The binder covers a helical surface of a Co-chaperone DjlA N-terminal domain-containing protein from Cyanophyceae. This surface runs from a charged patch, past serines, into a hydrophobic stretch bordered by more charges.

Target sequence: MLELAAKFTLEKKMSTETSFEMTGYAKRKYNVTAPINVDVARNYLRAVVAIASADGELAQEEIDWFMEEQQQMGTPSDLLEENVIKFDGKNADIEQLLSAIHYDFSINVGHSMLYQAIKMSRADGVYHEKEKAAVDRAAEILGIERKVVVSLESLAEIEESADRLRLAIFETDVE

Starting minibinder: SRRKIMAELLEAADVLRKSYSDAHTYETKEAIEKKRAGGDFDDENVELDPTTLSILSSYASQREGLLQAYDELAAIEAAQ

The predicted pose of the binder on its target:
Amino acid sequence: MLELAAKFTLEKKMSTETSFEMTGYAKRKYNVTAPINVDVARNYLRAVVAIASADGELAQEEIDWFMEEQQQMGTPSDLLEENVIKFDGKNADIEQLLSAIHYDFSINVGHSMLYQAIKMSRADGVYHEKEKAAVDRAAEILGIERKVVVSLESLAEIEESADRLRLAIFETDVE
Amino acid sequence: SRRKIMAELLEAADVLRKSYSDAHTYETKEAIEKKRAGGDFDDENVELDPTTLSILSSYASQREGLLQAYDELAAIEAAQ
Repeated sequence: MLELAAKFTLEKKMSTETSFEMTGYAKRKYNVTAPINVDVARNYLRAVVAIASADGELAQEEIDWFMEEQQQMGTPSDLLEENVIKFDGKNADIEQLLSAIHYDFSINVGHSMLYQAIKMSRADGVYHEKEKAAVDRAAEILGIERKVVVSLESLAEIEESADRLRLAIFETDVE
Repeated sequence: SRRKIMAELLEAADVLRKSYSDAHTYETKEAIEKKRAGGDFDDENVELDPTTLSILSSYASQREGLLQAYDELAAIEAAQ
């Protein structure tokens, strides 16, 4: 009885105060080498969703891209359900969410947020002016220079073009 | 098909051309504004920082490689 109660107490404490390991995908793409605190991850997820939904509801393609990216990074499914699927980003206070984010010394978290918001916004094949304006406003709040935003937008286009090239190569018959 | 690869090579090269143009235009504008704020109104002698130059060089180098690959495939297509 006492051992079982102590086990439940320890497990509850670990689940509320623990972090989670990121995958090799996250290490290769984002250079994330340390475990991520659950509270930090929650705030990160909400911030990206809020940026991407600033001018309206997220399209299913945008949600799907972000969910798949996070799953590949190793983000726990319960965090994704609570903070992407169930979170109302369009009514969120973006300034409050972004002000709560602290940079990790291993990567610039603000740059990765903007990158992911841009990729989400482009997931349906179109990067509308309203979505671009939301990214620009988030960059202002985060203190991120315009040249970084330009580079991230270019990176997104380069990646999409490389993906199409790769698929074209994979489909090629050998003659 | 080879023609599809060639088309995607041209698309990728054009994305790099646009990326180069956008970054160069923006950084040139920023550098001019910075000079003017310091009292220097010579818009024609603008220095870009080393990080910007490295990014521009990377775009140009990648584009050159893609166009060379395109040219090689185009030569094969013309021979058939």

The binder's first helix follows the target from Arg146 and Lys147, past Ser154 and Ile158, to Leu165, Ala168 and Ile169. All structures and changes in binding described here are computed, and none is confirmed by measurement. Each candidate mutates the working design, the best one so far.

## Candidate 1: Position 16

What does L16A do to binding?

Prediction: A loss. The binder's Leu16 rests against target Ile158, which alanine is probably too short to reach, although the variant cannot be placed reliably on the target.

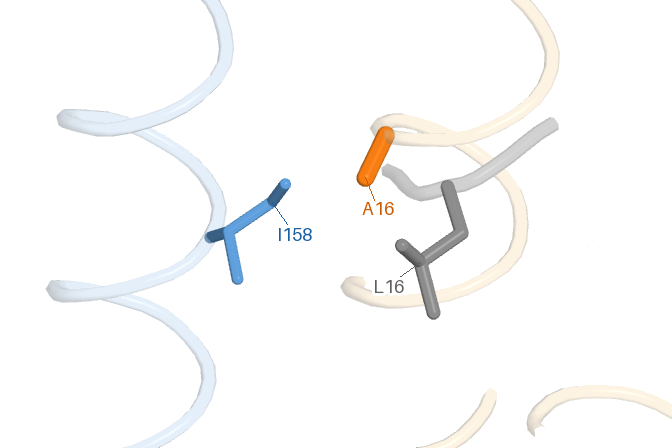
L16A overlaid on the earlier pose near target Ile158, with the old side chain gray, the new one orange and the target blue. In every panel, a dashed line is a polar contact in that particular model; the text goes by what most predictions agree on, which may be fewer bonds.

## Candidate 2: Positions 16 and 59

How does L16R+Y59T fare?

Prediction: It is expected to hurt. Leu16 and the second helix's Tyr59 both lie against target Ile158. Charged arginine and short threonine may cover that hydrophobic side chain poorly, but no dependable structure emerges, and their effects cannot be separated.

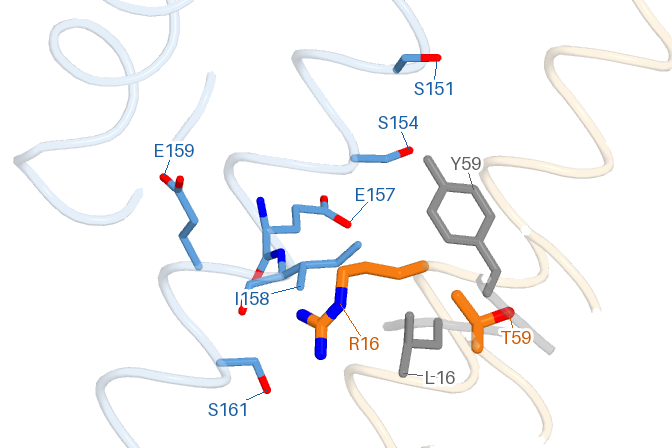
L16R+Y59T overlaid on the earlier pose around target Ser154, Glu157 and Ile158.

## Candidate 3: Position 26

What happens when Y26D adds a negative charge?

Prediction: The modelled binding worsens. Tyr26 leans on target Arg146 and Lys147. Aspartate might seem to suit these positive neighbours, but lost packing may outweigh any attraction. Its own position is uncertain.

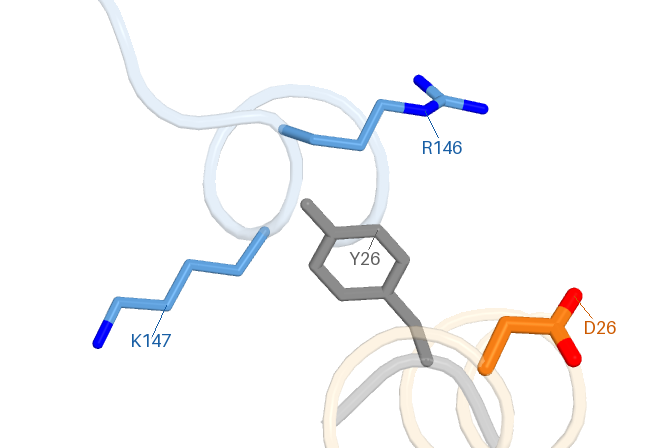
Y26D overlaid on the earlier pose beside target Arg146 and Lys147.

## Candidate 4: Positions 4 and 23

Does K4V+A23Y help or hurt?

Prediction: The pair is predicted to bind worse. Lys4 touches target Ala168 and forms a salt bridge with Glu171, while Ala23 grazes target Val150. Valine cannot keep the bridge and tyrosine may crowd the surface, but without a trustworthy pose either explanation is tentative.

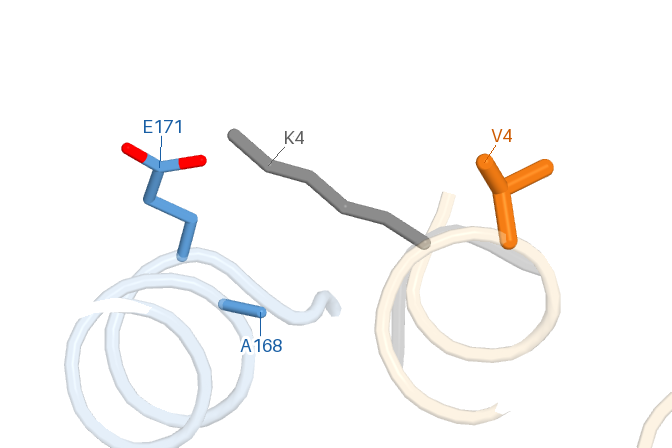
K4V overlaid on the earlier pose near target Ala168 and Glu171.

## Candidate 5: Positions 8 and 23

What follows from E8V+A23L?

Prediction: A loss, with no settled binding geometry. Glu8 lies against target Arg164 and Leu165 and pairs with the arginine's charge. Valine gives up that salt bridge, a plausible cost, though the leucine replacing Ala23 could also contribute.

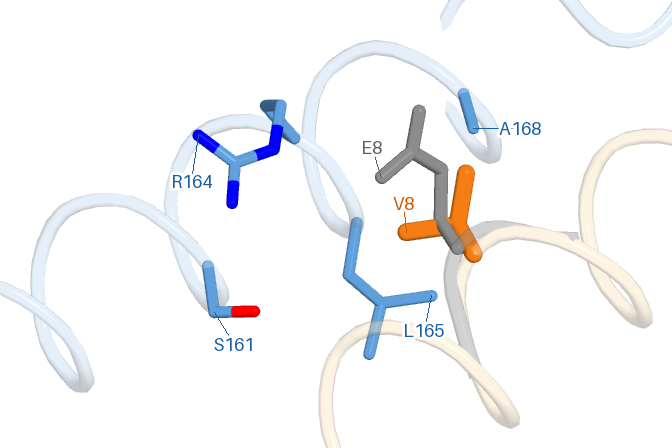
E8V beside target Arg164 and Leu165.

## Candidate 6: Position 8

How does E8Y compare with the working design?

Prediction: It is expected to bind worse. Tyrosine offers a broad ring but no negative charge for target Arg164. Its contacts are unresolved, yet both replacements of Glu8 are consistent with the salt bridge mattering.

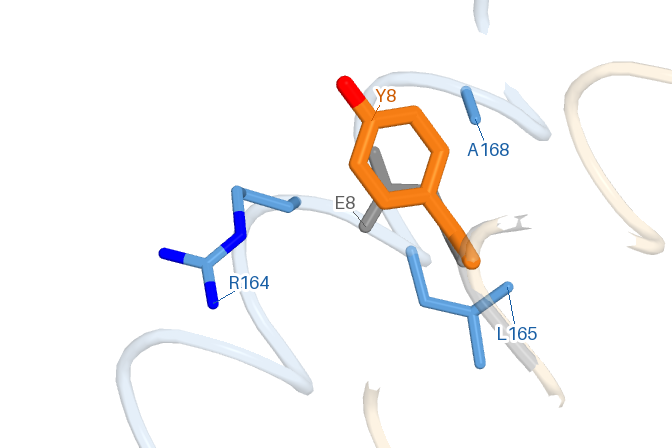
E8Y near target Arg164, Leu165 and Ala168.

## Candidate 7: Positions 23 and 27

What is the effect of A23L+E27A?

Prediction: A large gain, and both mutations enter the working design. Where Ala23 only brushed target Val150, Leu23 reaches target Lys147. Ala27 touches that lysine as Glu27 did, while Tyr26 loses contact with it.

The binder's Glu30 now hydrogen bonds to the backbone of target Arg146 and Lys147, despite approaching the like-charged Glu145. The helix may seat better with this pair, though neither mutation can be credited alone.

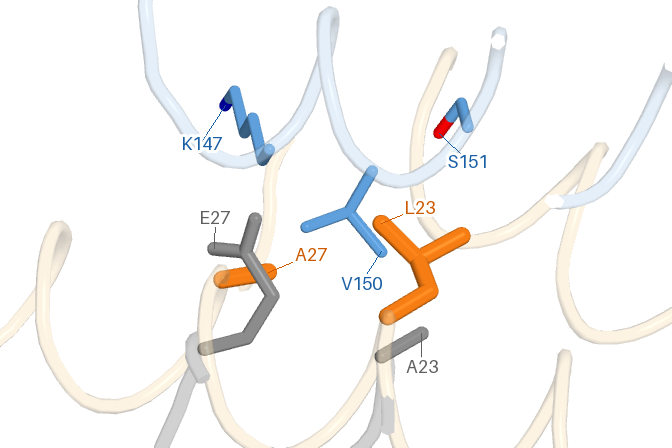
A23L+E27A beside target Lys147, Val150 and Ser151.

## Candidate 8: Positions 5 and 54

Where does I5V+S54R leave binding?

Prediction: About unchanged, so neither mutation is kept. Val5 meets target Ala168 and Ile169 as isoleucine did, suggesting that either branched side chain fits. Position 54, on the binder's second helix, makes no lasting target contact before or after.

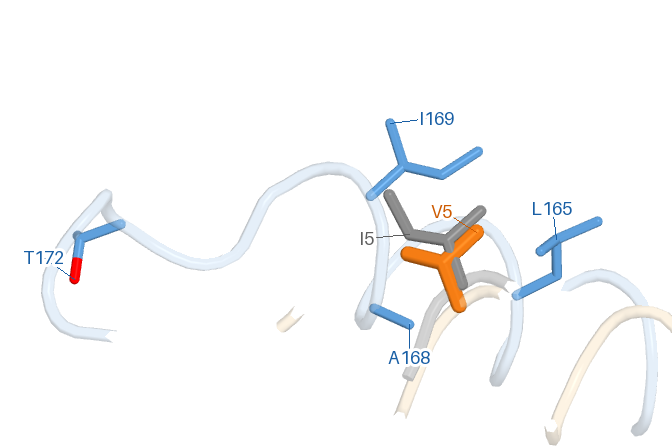
I5V facing target Ala168 and Ile169.

## Candidate 9: Positions 19 and 30

What comes of S19M+E30N?

Prediction: It is expected to hurt badly. Ser19 hydrogen bonds to target Ser154, and Glu30 to the backbone of target Arg146 and Lys147. Methionine lacks the hydroxyl, and asparagine is shorter than glutamate and neutral. Both links may break, though there is no reliable pose to check.

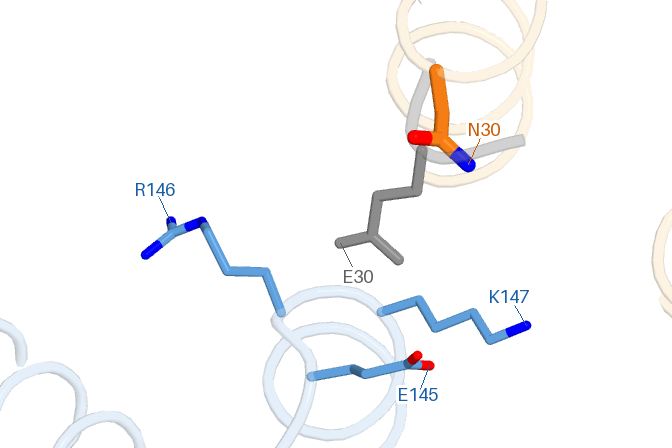
E30N near target Glu145, Arg146 and Lys147.

## Candidate 10: Position 12

How does the interface respond to A12L?

Prediction: A gain, which is carried forward. In the working design Ala12 hardly reaches target Ser161. Leu12 nestles against target Ile158, Ser161 and Ala162, with a backbone hydrogen bond to Ser161. It probably fills space that alanine leaves empty, burying more hydrophobic surface.

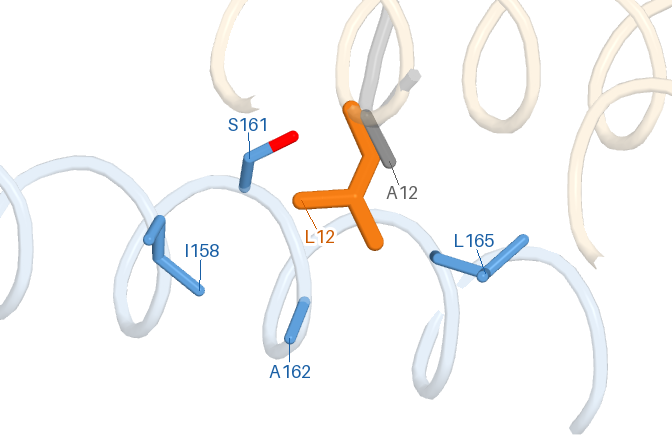
A12L among target Ile158, Ser161, Ala162 and Leu165.

## Candidate 11: Positions 19 and 23

What should we expect from S19Q+L23E?

Prediction: A large loss, with the binder's placement uncertain. Glutamine may be too long to reproduce Ser19's hydrogen bond to target Ser154. Glutamate also brings a charge where Leu23 now lightly touches target Lys147, Val150 and Ser151. Either change could be responsible.

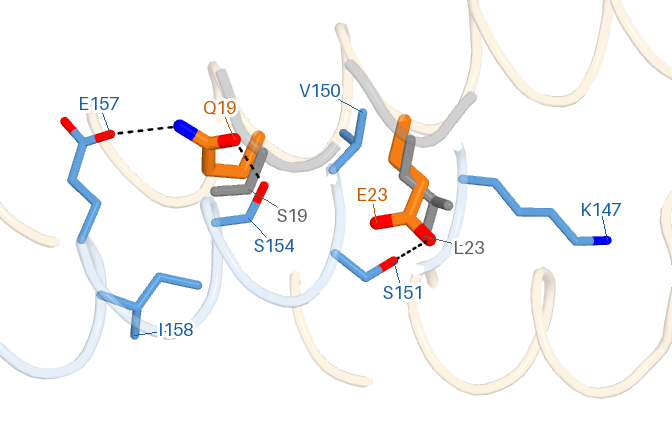
S19Q+L23E near target Lys147, Val150, Ser151 and Ser154.

## Candidate 12: Positions 12 and 16

What happens when L12F+L16A redistributes bulk?

Prediction: This candidate is predicted to bind worse. Phe12 keeps leucine's packing partners and adds target Leu165, but loses the backbone hydrogen bond to Ser161. Ala16 gives up contact with target Ile158. Since L16A alone was already a predicted loss, phenylalanine need not be at fault.

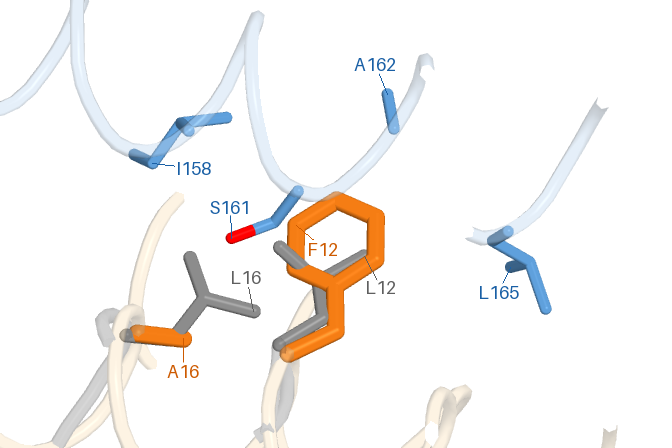
L12F+L16A around target Ile158, Ser161 and Leu165.

## Candidate 13: Positions 16 and 26

Which way does L16Y+Y26Q move binding?

Prediction: It is expected to help, and both mutations are kept. Tyr16 lies on target Ile158 as leucine did. Gln26 meets target Arg146, Lys147 and Val150, the same residues Tyr26 touches by this stage. These unchanged partners do not explain the gain or show which mutation supplies it.

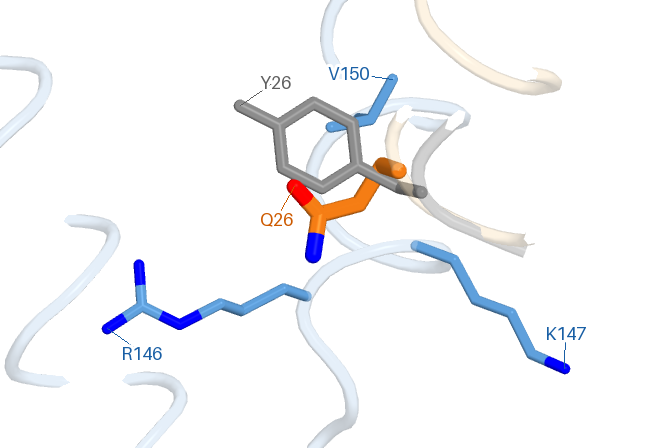
Y26Q beside target Arg146, Lys147 and Val150.

## Candidate 14: Position 16

How does Y16R perform?

Prediction: Computed binding is far worse. Arg16 still touches target Ile158, but the binder's Leu12 loses its backbone hydrogen bond to target Ser161. A flexible, charged side chain probably covers isoleucine less well than a ring does, and may unsettle the neighbouring helical turn.

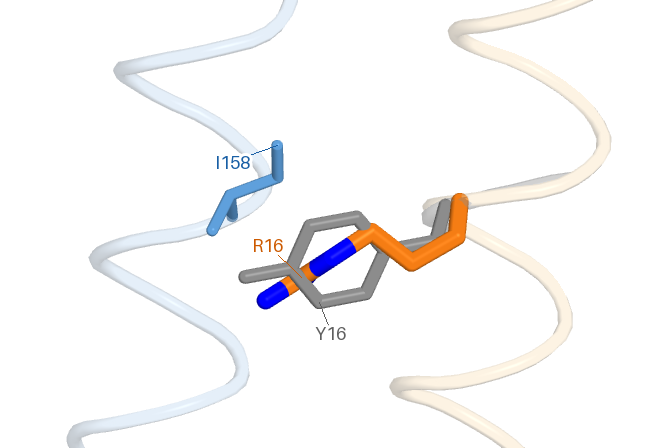
Y16R against target Ile158.

## Candidate 15: Positions 19 and 80

What does S19Y+Q80H bring?

Prediction: A large loss. Tyr19 trades serine's hydrogen bond to target Ser154 for one to Glu157, and presses against Glu153, Ser154 and Glu157. The binder's Tyr59 leaves target Ile158 to hydrogen bond with Ser154, while Leu23 gains contact with target Lys147.

Neither residue at binder position 80 steadily touches the target, so Tyr19 is the likelier cause. Its new contacts apparently fail to repay those it displaces.

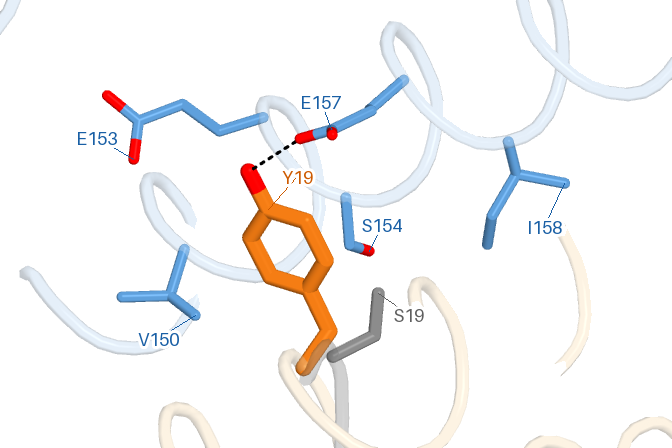
S19Y near target Glu153, Ser154 and Glu157.

## Candidate 16: Positions 2 and 30

How does R2Q+E30V turn out?

Prediction: It is expected to bind far worse. Gln2 loses arginine's salt bridge with target Glu175, and Val30 loses glutamate's packing and hydrogen bonds at target Arg146 and Lys147. Gln26 also leaves Arg146, and a new hydrogen bond from binder Thr52 to Lys147 seems insufficient compensation. Either end of the helix could account for the loss.

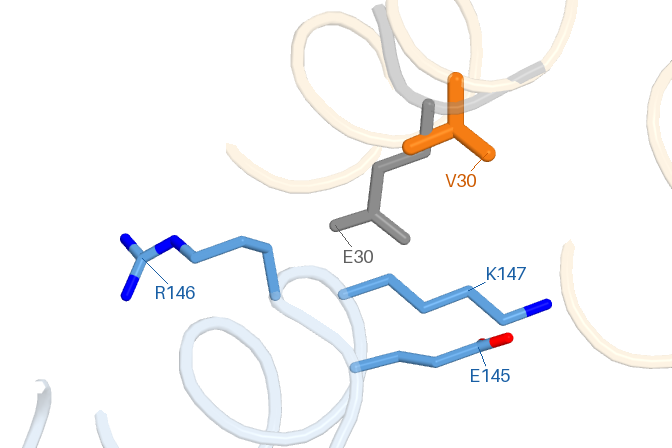
E30V beside target Glu145, Arg146 and Lys147.

## What this target wants

Candidate 13 is the best overall. It carries A12L+L16Y+A23L+Y26Q+E27A and is predicted to bind far better than the start, with a confidently modelled interface.

Final sequence: SRRKIMAELLELADVYRKSYSDLHTQATKEAIEKKRAGGDFDDENVELDPTTLSILSSYASQREGLLQAYDELAAIEAAQ

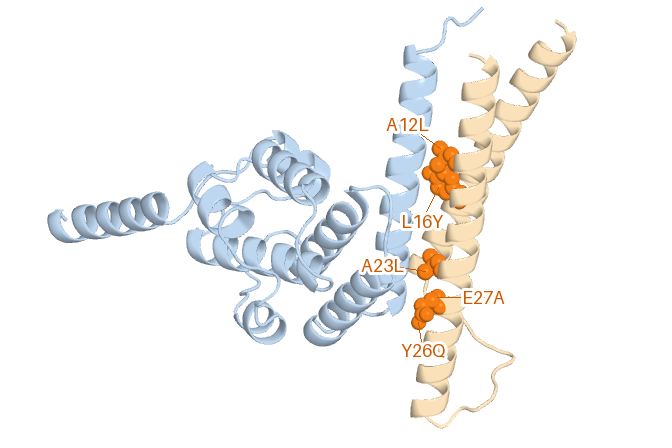
The final complex, with the target pale blue, the binder pale orange and side chains that differ from the start as orange spheres.

The predictions favor uncharged cover around target Ile158, supplied by binder Leu12, Val15, Tyr16 and Tyr59. Isoleucine or valine at binder position 5 suits target Ala168 and Ile169. Near target Lys147, they favor binder Leu23 together with Ala27, and accept Gln26 in combination with Tyr16.

The favored polar residues on the binder are Glu8 for target Arg164, small Ser19 for target Ser154, and Glu30 for the backbone of target Arg146 and Lys147. Binder Arg2, Glu11, Lys18, Lys34 and Asp49 add surrounding salt bridges. The evidence for positions 2, 19 and 30 comes only from paired mutations.

The predictions argue against alanine or arginine at binder position 16, aspartate at 26, larger side chains at 19, and giving up the glutamate at 8 or 30.